Antibody mutations against a RAMA domain-containing protein from Alphaproteobacteria

Target sequence: MEAGLIKTGATLYDSRRRHTARVRSDGTLVSRDMTGSIHQIGAHVQGAPACNGWTFWHVENRGDLVPLDRLREEIRAISHA

Starting antibody Fv, numbered sequentially along each chain: VH: EVQLVQSGAEVKKPGASVKVSCKASGYTFTYYYIYWVRQAPGQGLEWIGEIYPFNGKTNFNEKFKSRATLTVDTSTSTAYLELSSLRSEDTAVYYCARLSLKIYWGQGTLVTVSS VL: DIQMTQSPSSLSASVGDRVTITCKASQNINDQLAWFQQKPGKAPKGLIYSATRLQSGVPSRFSGSGSGTDFTLTISSLQPEDFATYYCQQSKGLVITFGQGTKVEIK

Predicted structure:
């Protein structure tokens, strides 16, 4: 994940808030004692071989959960304006 | 806004199957779980199971696991519940819902099972 | 599975009364508790999410409190449209479970 997309130390959730991870300054995630990319940590917490972390992980925004993919799209739209 | 629109009421005989649809709009369908709940006349709510539309992964209440099938069609943003081997005790209103922090409910589908 | 127990099962109240409904979880669910209202023949309507947060469009007389295992829904001044059945729901467990409901009736 690009550094600065999400505030360092922010908590990410899946859509059911069953799994959590924290954002590190370099854009990697930490969950319990494992650190990795949004994809690696997403797969790890699910016990799955792979995960699209952009759609799996969400941040809380204005009383709802917003997938990282949507935030990335918003940032890219601003950058091209 | 988020909307979940379900298929119409059904009347079935014991032993038949029913398939209820739930069409989602107002959000990206693959990002959130859809769960299914039923409510028998005069009774409380009973969770049937859930599906994650991105990858089709399901979790079920064990009571329904052998008879319930959950599927999605991502091209139409529609979730489906199929319940087989229907009995009179399956007469209920069936709801779909989107799970996030906020929960959005479909309008319900009455399924009546009678001989 | 996480059991949710509501109290009371029913209550009678007058318009203007303060109404309190409790919900107890059989194990810690953090704040993953929702409250919703259901009128006969209607779909459930969300009131409170994350134990304490009011859904948009819900009157401010509704409030939620609690965390962990003990949760409360409060209606500060009951209105005629509030006579309904109220449910709590947890989403922390793999299996989603509901309280048995609390019917609020006119006295």
């Amino acid at each position: 994940m690009e550094a600065g997309l999400i505030k360092t130390g922010a908590t990410l959730y899946d859509s059911r808030r069953r799994h959590t991870a924290r954002v590190r300054s370099d854009g990697t995630l930490v969950s319990r004692d494992m650190t990795g990319s949004i994809h690696q940590i997403g797969a790890h917490v699910q016990g799955a071989p792979a995960c699209n972390g952009w759609t799996f992980w969400h941040v809380e925004n204005r009383g709802d959960l917003v997938p990282l993919d949507r935030l990335r799209e918003e940032i890219r739209a601003i950058s091209h304006a | 806004e988020v909307q979940l629109v379900q298929s119409g009421a059904e009347v079935k005989k014991p032993g038949a199957s029913v398939k209820v649809s739930c069409k989602a709009s107002g959000y990206t369908f693959t990002y959130y779980y859809i769960y299914w709940v039923r409510q028998a006349p005069g009774q409380g709510l009973e969770w049937i199971g859930e599906i994650y539309p991105f990858n089709g992964k399901t979790n079920f209440n064990e009571k329904f696991k052998s008879r319930a099938t959950l599927t999605v069609d991502t091209s139409t943003s529609t979730a489906y519940l199929e319940l087989s081997s229907l009995r009179s005790e399956d007469t209920a209103v069936y709801y779909c819902a989107r799970l996030s922090l906020k929960i959005y409910w479909g309008q319900g589908t009455l399924v009546t099972v009678s001989s | 599975d996480i059991q949710m127990t509501q109290s009371p099962s029913s209550l009678s109240a007058s318009v203007g009364d303060r109404v309190t409904i409790t919900c107890k979880a059989s194990q810690n669910i953090n704040d993953q508790l929702a409250w919703f209202q259901q009128k006969p023949g209607k779909a459930p309507k969300g009131l409170i999410y994350s134990a304490t947060r009011l859904q948009s469009g819900v009157p401010s007389r509704f409030s939620g409190s609690g965390s962990g295992t003990d949760f409360t829904l409060t209606i500060s001044s009951l209105q005629p449209e509030d006579f309904a059945t109220y449910y709590c729901q947890q989403s922390k467990g793999l299996v989603i479970t509901f309280g048995q409901g609390t019917k609020v009736e006119i006295k």

Every structure and binding effect here is a computed prediction, and nothing has been measured.

1. Do heavy-chain Y32S and Y52W, with light-chain G93L, raise predicted binding? In the starting design, our current lead, CDR-H1's Y32 rests on target H58 and hydrogen-bonds to the target's L65 backbone. Y52 in CDR-H2 bonds to the backbone of target T55, and the backbone of G93 in CDR-L3 bonds to target R16. They don't; they lower predicted binding. The mutant cannot be placed reliably. Replacing both tyrosine side chains and crowding a glycine site could each contribute.

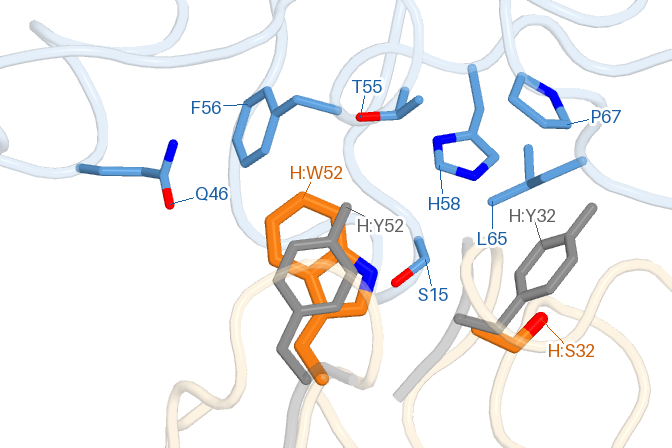
Heavy-chain Y52W and Y32S are overlaid on the earlier pose near target T55, H58 and L65, with old side chains gray, new ones orange and target residues blue. Only one of the repeated predictions is pictured each time, with dashes for its possible hydrogen bonds; the text follows the consensus of the predictions, so the two can differ.

2. Which is predicted to bind more tightly, the current lead or a mutant with heavy-chain K102R and light-chain Q32F and L94E? K102 in CDR-H3 touches target G63. Q32 in CDR-L1 lies against target R17 and bonds to the R16 backbone, while L94 in CDR-L3 bonds to R16 through its own backbone. The current lead is, by a wide computed margin. No dependable pose emerges for the mutant. Phenylalanine cannot make glutamine's side-chain hydrogen bond, but any of the three mutations could be responsible.

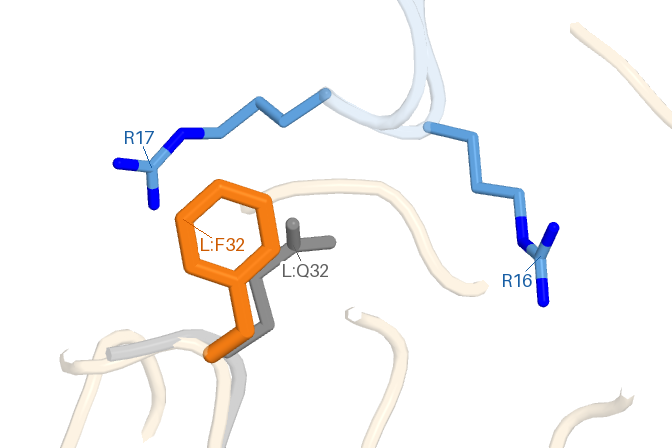
Light-chain Q32F is shown beside target R16 and R17.

3. Would heavy-chain Y52N with light-chain L94Y be a step backward? The old residues hydrogen-bond to target T55 and R16, respectively. Yes, predicted binding worsens sharply. The model cannot settle on a binding position, so contacts offer no explanation for the result of shrinking one side chain and enlarging the other.

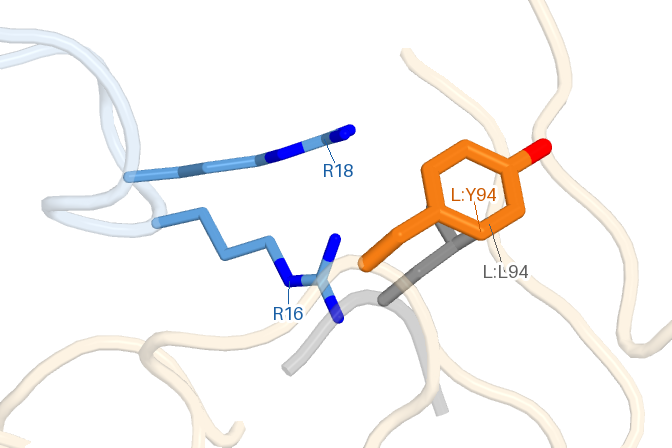
Light-chain L94Y is shown with target R16 and R18.

4. Would ordering that same pair plus heavy-chain L99I be expected to give us a better binder? Besides the T55 and R16 bonds, this puts in play L99 of CDR-H3, which leans on target R16. Yes, a better binder is predicted, and all three mutations enter the current lead. I99 still meets R16 and adds a backbone bond to target S15. Light-chain Y94 lies against target R18 and makes backbone bonds to R16 and R18, while heavy-chain N52 only grazes target Q46 and F56. Nearby, heavy-chain Y33 gains bonds to target D14 and S15, and heavy-chain F54 reaches target T55. Only L99I separates this mutant from the last, so it makes the difference in this combination. Isoleucine branches close to the backbone and may hold CDR-H3 in a shape that suits the target loop.

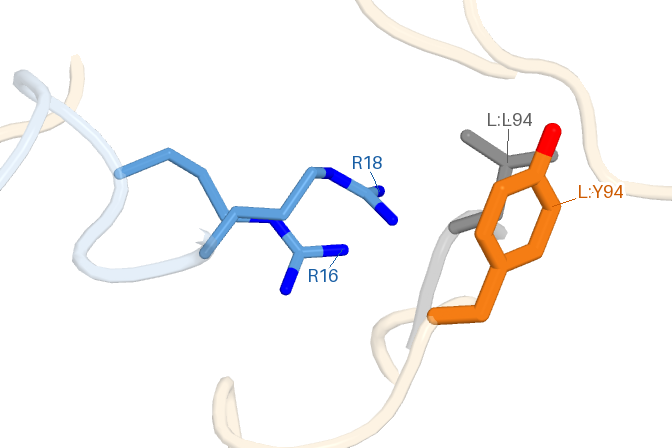
Light-chain L94Y appears alongside target R16 and R18.

5. Does heavy-chain Y31T raise modelled binding? Y31 in CDR-H1 spreads over target T55, P67 and D69, hydrogen-bonds to D69, and bonds through its backbone to target H58. It doesn't; predicted binding falls steeply. Threonine keeps only the P67 contact, and heavy-chain Y33 loses its bond to target D14. Threonine has a hydroxyl too, but probably lacks the reach and broad face of tyrosine.

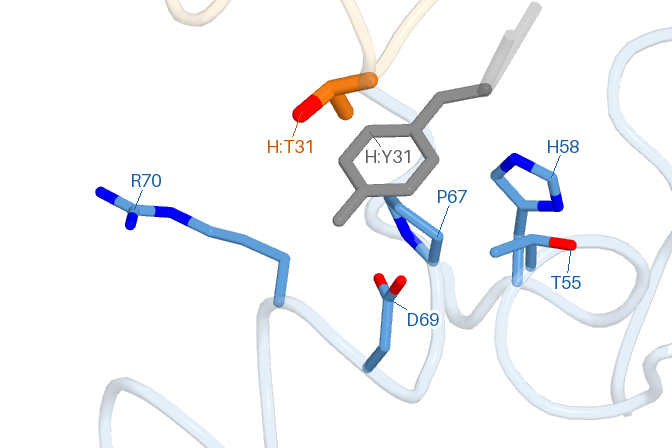
Heavy-chain Y31T is shown among target T55, H58, P67, D69 and R70.

6. Which is expected to hold the target more tightly, light-chain S91G or the current lead? S91 in CDR-L3 makes a backbone hydrogen bond to target R16. The current lead is predicted to be much tighter. Glycine keeps that bond, yet three heavy-chain contacts disappear: Y31 with target D69, Y32 with H58, and K102 with D64. The local contact doesn't explain this, though a more flexible loop might shift how the whole antibody sits.

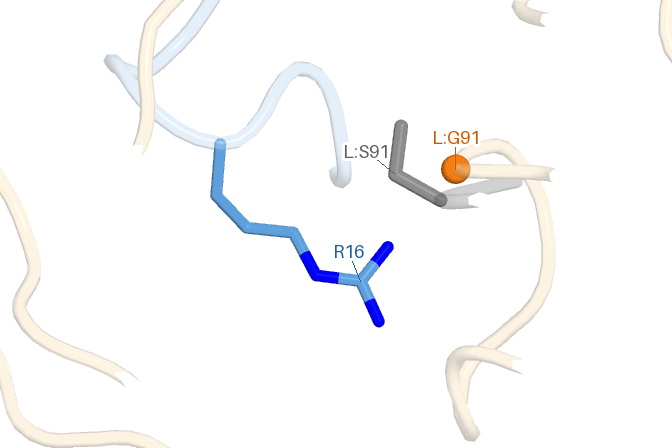
Light-chain S91G is shown next to target R16.

7. Would heavy-chain Y31N set us back? It replaces the tyrosine that covers target T55 and P67 and bonds to D69 with a short amide. Yes, modelled binding is far worse, and no trustworthy pose is found. As with threonine, being able to form hydrogen bonds seems insufficient without the ring.

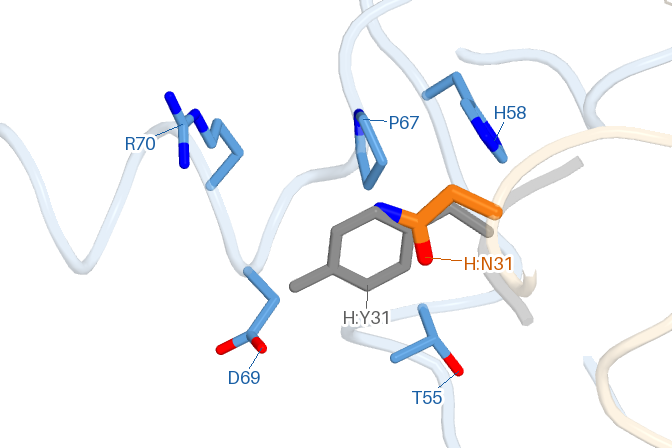
Heavy-chain Y31N is shown with target T55, H58, P67, D69 and R70.

8. Going by the predictions, would heavy-chain Y31G with Y32W be a better binder to order? Y31 spans target T55, P67 and D69, while Y32 touches target S15 and H58 and bonds to the L65 backbone. No, the prediction is a much worse binder, with its position unresolved. A larger ring next door evidently fails to make up for the missing Y31, and may itself fit poorly.

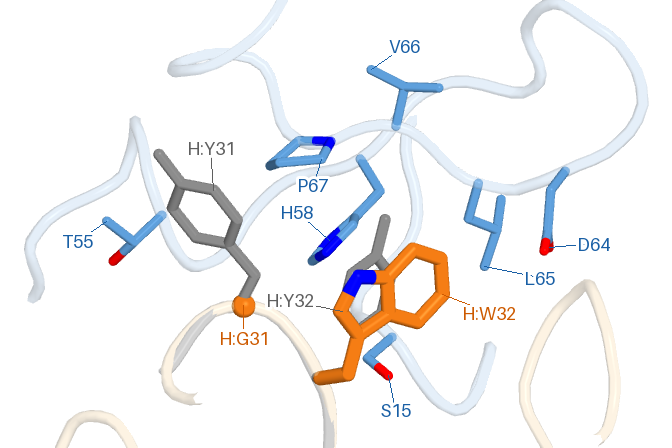
Heavy-chain Y31G and Y32W are overlaid on the earlier pose near target T55, H58, L65 and P67.

9. Do heavy-chain Y31L and Y32K raise predicted binding? These are the same two tyrosines, which together cover target H58 and P67 and bond to L65 and D69. They don't; they greatly lower computed binding and leave no reliable pose. Leucine is hydrophobic but has no hydroxyl for D69, and lysine offers H58 no flat face. Either loss could matter.

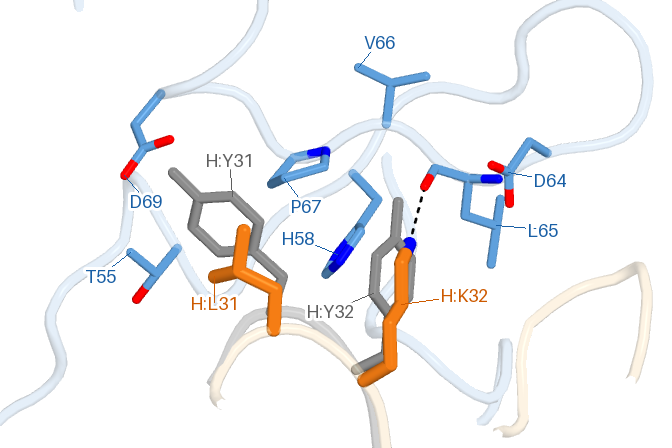
Heavy-chain Y31L and Y32K are shown near target H58, L65, P67 and D69.

10. Which has the tighter predicted binding, the current lead or a mutant with heavy-chain I99L and K102P and light-chain Y94I? I99 bonds to target S15 and touches R16, and K102 lies against target D64. Y94 bonds to target R16 and R18 and rests on the latter. The current lead does, and the predicted gap is large. The mutant's placement is uncertain. Undoing L99I is a plausible cause, but proline may also distort CDR-H3, and the ring against R18 is gone.

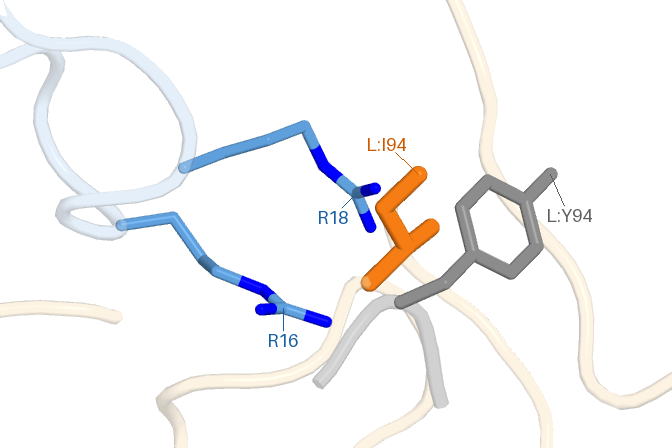
Light-chain Y94I is overlaid on the earlier pose beside target R16 and R18.

11. Would light-chain Q32Y be a step backward? In the current lead, Q32 sits against target R17. Yes, a long step backward in predicted binding, with no convincing pose. Aromatic rings often stack well on arginine, but this spot may have room only for a slimmer, more flexible side chain. That would also fit the mutant carrying Q32F.

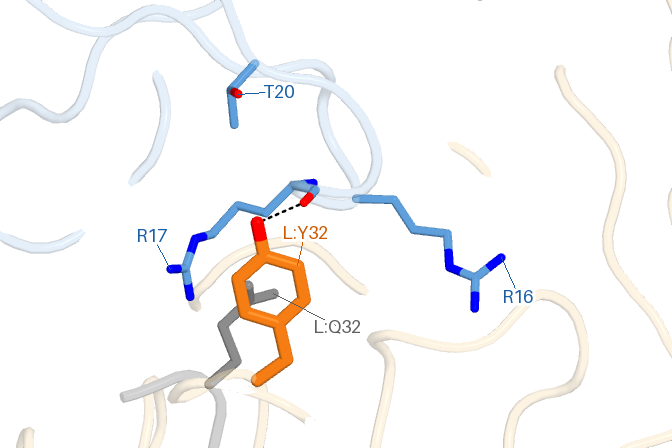
Light-chain Q32Y is shown with target R16, R17 and T20.

12. Would ordering heavy-chain K57H and S100M with light-chain R53Q get us a better predicted binder? K57 in CDR-H2 brushes target Q46, S100 in CDR-H3 hydrogen-bonds to target D64, and R53 in CDR-L2 forms a salt bridge with target E60. No, a far worse one is expected, and the model cannot place it with confidence. Two acidic residues on the target's strands lose polar partners at once, a likely cost that we cannot divide among the mutations.

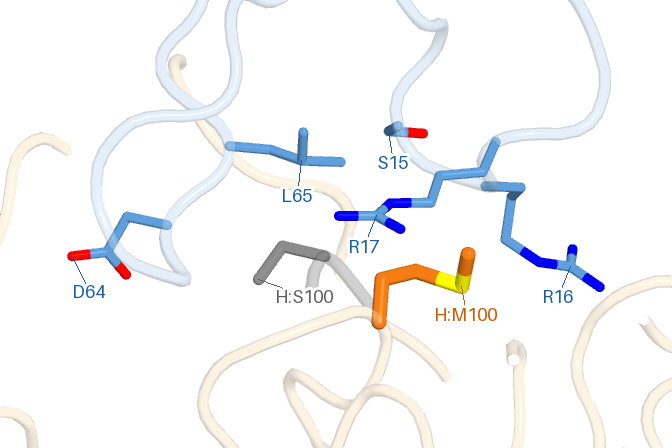
Heavy-chain S100M is shown among target S15, R16, R17, D64 and L65.

13. Does heavy-chain F54Q raise computed binding? F54 in CDR-H2 lies against the target's N52 and T55. It does, according to the prediction, and this mutant becomes the current lead. Glutamine keeps the contact with target N52, and the heavy chain's own N52 gains a hydrogen bond to target Q46. Removing a rigid ring from this polar patch may let the loop settle more favorably.

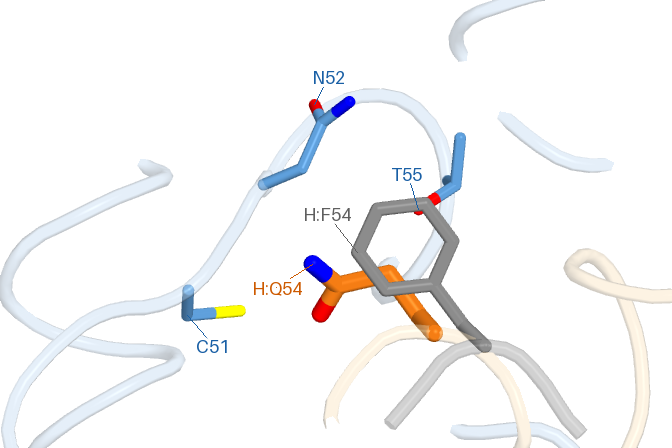
Heavy-chain F54Q is shown beside target C51, N52 and T55.

14. Which is predicted to bind more tightly, heavy-chain Q54H or the current lead? Q54 rests against target N52. The current lead is, by a large computed margin. Histidine only skims target N52 and T55, and target Q46 loses both its bond to heavy-chain N52 and its contact with heavy-chain K57. Since histidine is polar, the trouble it shares with phenylalanine is probably the ring's shape.

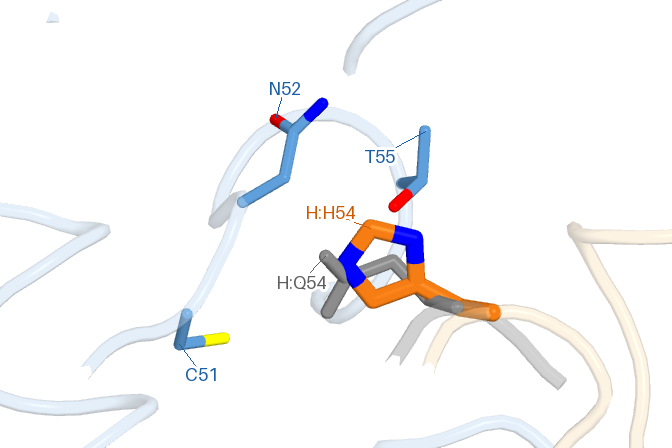
Heavy-chain Q54H is shown near target C51, N52 and T55.

15. Would heavy-chain T30L with Q54A be a step backward? T30 in CDR-H1 makes only glancing contact with target T55, and Q54 touches target N52. No, it is a predicted step forward, and both mutations join the current lead. L30 has no consistent target contact, and A54 just brushes T55. Heavy-chain S100 gains contact with target L65, while heavy-chain K57 leaves target Q46. These shifts don't clearly explain the gain, and neither mutation can claim it alone, though alanine fits the idea that position 54 does better without a ring.

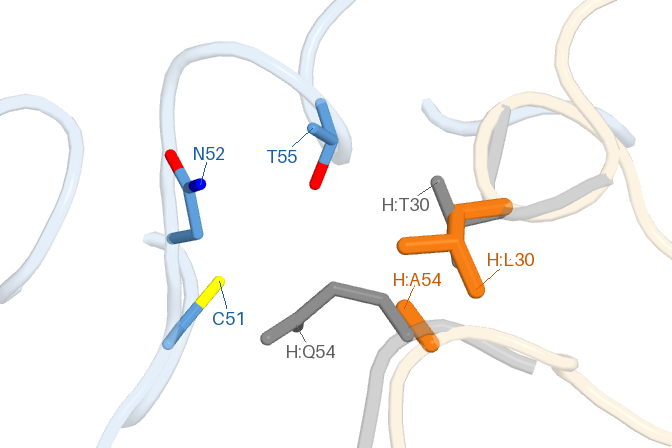
Heavy-chain Q54A and T30L are shown with target C51, N52 and T55.

16. Would ordering heavy-chain K102A with light-chain Y94L be expected to give us a better binder? K102 touches target D64, while Y94 rests on target R18 and bonds through its backbone to R16. No, the model predicts a worse binder. Leucine keeps both of those Y94 contacts, and light-chain Q32 gains bonds to the target's R16 and R17 backbone. But A102 makes no lasting contact, heavy-chain S100 leaves target L65, and heavy-chain L101 loses its backbone bond to D64. A looser CDR-H3 grip is the likelier explanation, though the lost tyrosine may contribute.

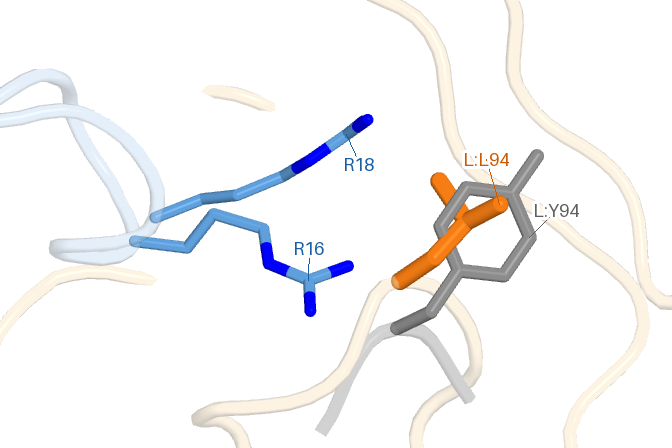
Light-chain Y94L is shown beside target R16 and R18.

17. Does heavy-chain L101V raise modelled binding? L101 in CDR-H3 nestles among target R17, E60, D64 and L65, with a backbone bond to D64. It doesn't; predicted binding is about flat, and the current lead stays. Valine still touches R17, D64 and L65, but gives up E60 and the backbone bond. Light-chain Q32 gains bonds to the target's R16 and R17 backbone, which may offset those losses.

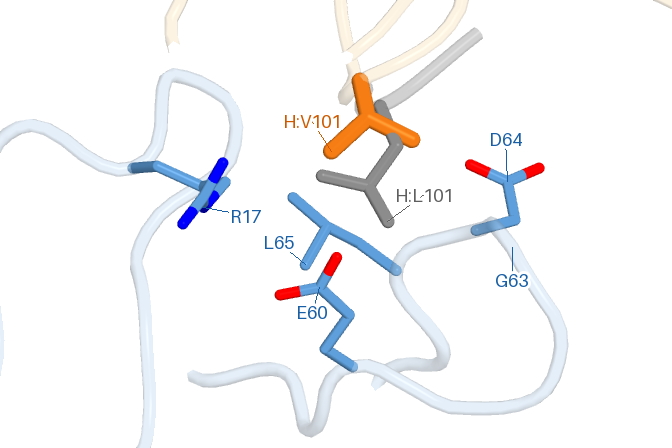
Heavy-chain L101V is shown among target R17, E60, G63, D64 and L65.

The best design overall is mutant 15, which differs from the start by heavy-chain T30L, Y52N, F54A and L99I and light-chain L94Y. Its interface is confidently modelled, and it is predicted to bind far better than the starting antibody.

Final sequence: VH: EVQLVQSGAEVKKPGASVKVSCKASGYTFLYYYIYWVRQAPGQGLEWIGEINPANGKTNFNEKFKSRATLTVDTSTSTAYLELSSLRSEDTAVYYCARISLKIYWGQGTLVTVSS VL: DIQMTQSPSSLSASVGDRVTITCKASQNINDQLAWFQQKPGKAPKGLIYSATRLQSGVPSRFSGSGSGTDFTLTISSLQPEDFATYYCQQSKGYVITFGQGTKVEIK

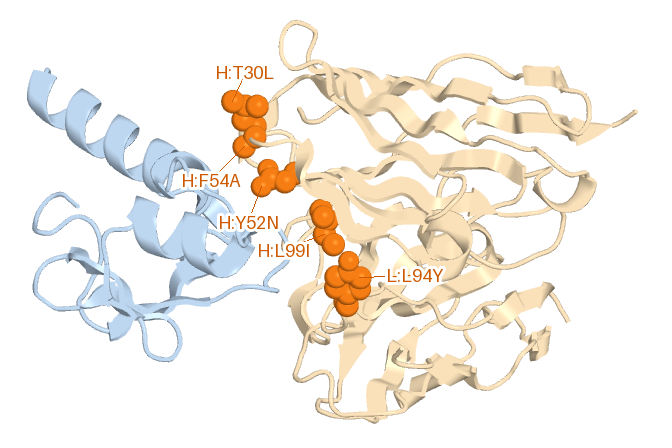
The whole final complex has the target in pale blue, the antibody in pale orange, and side chains that differ from the start as orange spheres.

So what does this target want from a binder? Along its D14 to R18 loop, the predictions favor hydrogen bonds, many through the backbone, supported by heavy-chain Y33 and I99 and light-chain Y94. They favor keeping the acidic partners of the target's arginines, heavy-chain E50 for R16 and light-chain D31 for R17, though neither was varied.

Across target T55, H58 and L65 to D69, they favor the reach, rings and hydroxyls of heavy-chain Y31 and Y32. Target E60 and D64 appear to suit basic and polar partners, namely light-chain R53 and heavy-chain R98, S100 and K102, with leucine or valine at heavy-chain 101. Near target Q46, the favored design uses the amides of heavy-chain N52 and N55, with a small residue at heavy-chain 54.

The predictions argue against shortening heavy-chain Y31, placing a ring at heavy-chain 54 or light-chain 32, and putting glycine at light-chain 91. They also favor judging mutations in combination, since a pair that fares poorly can belong to a better design once a third residue changes.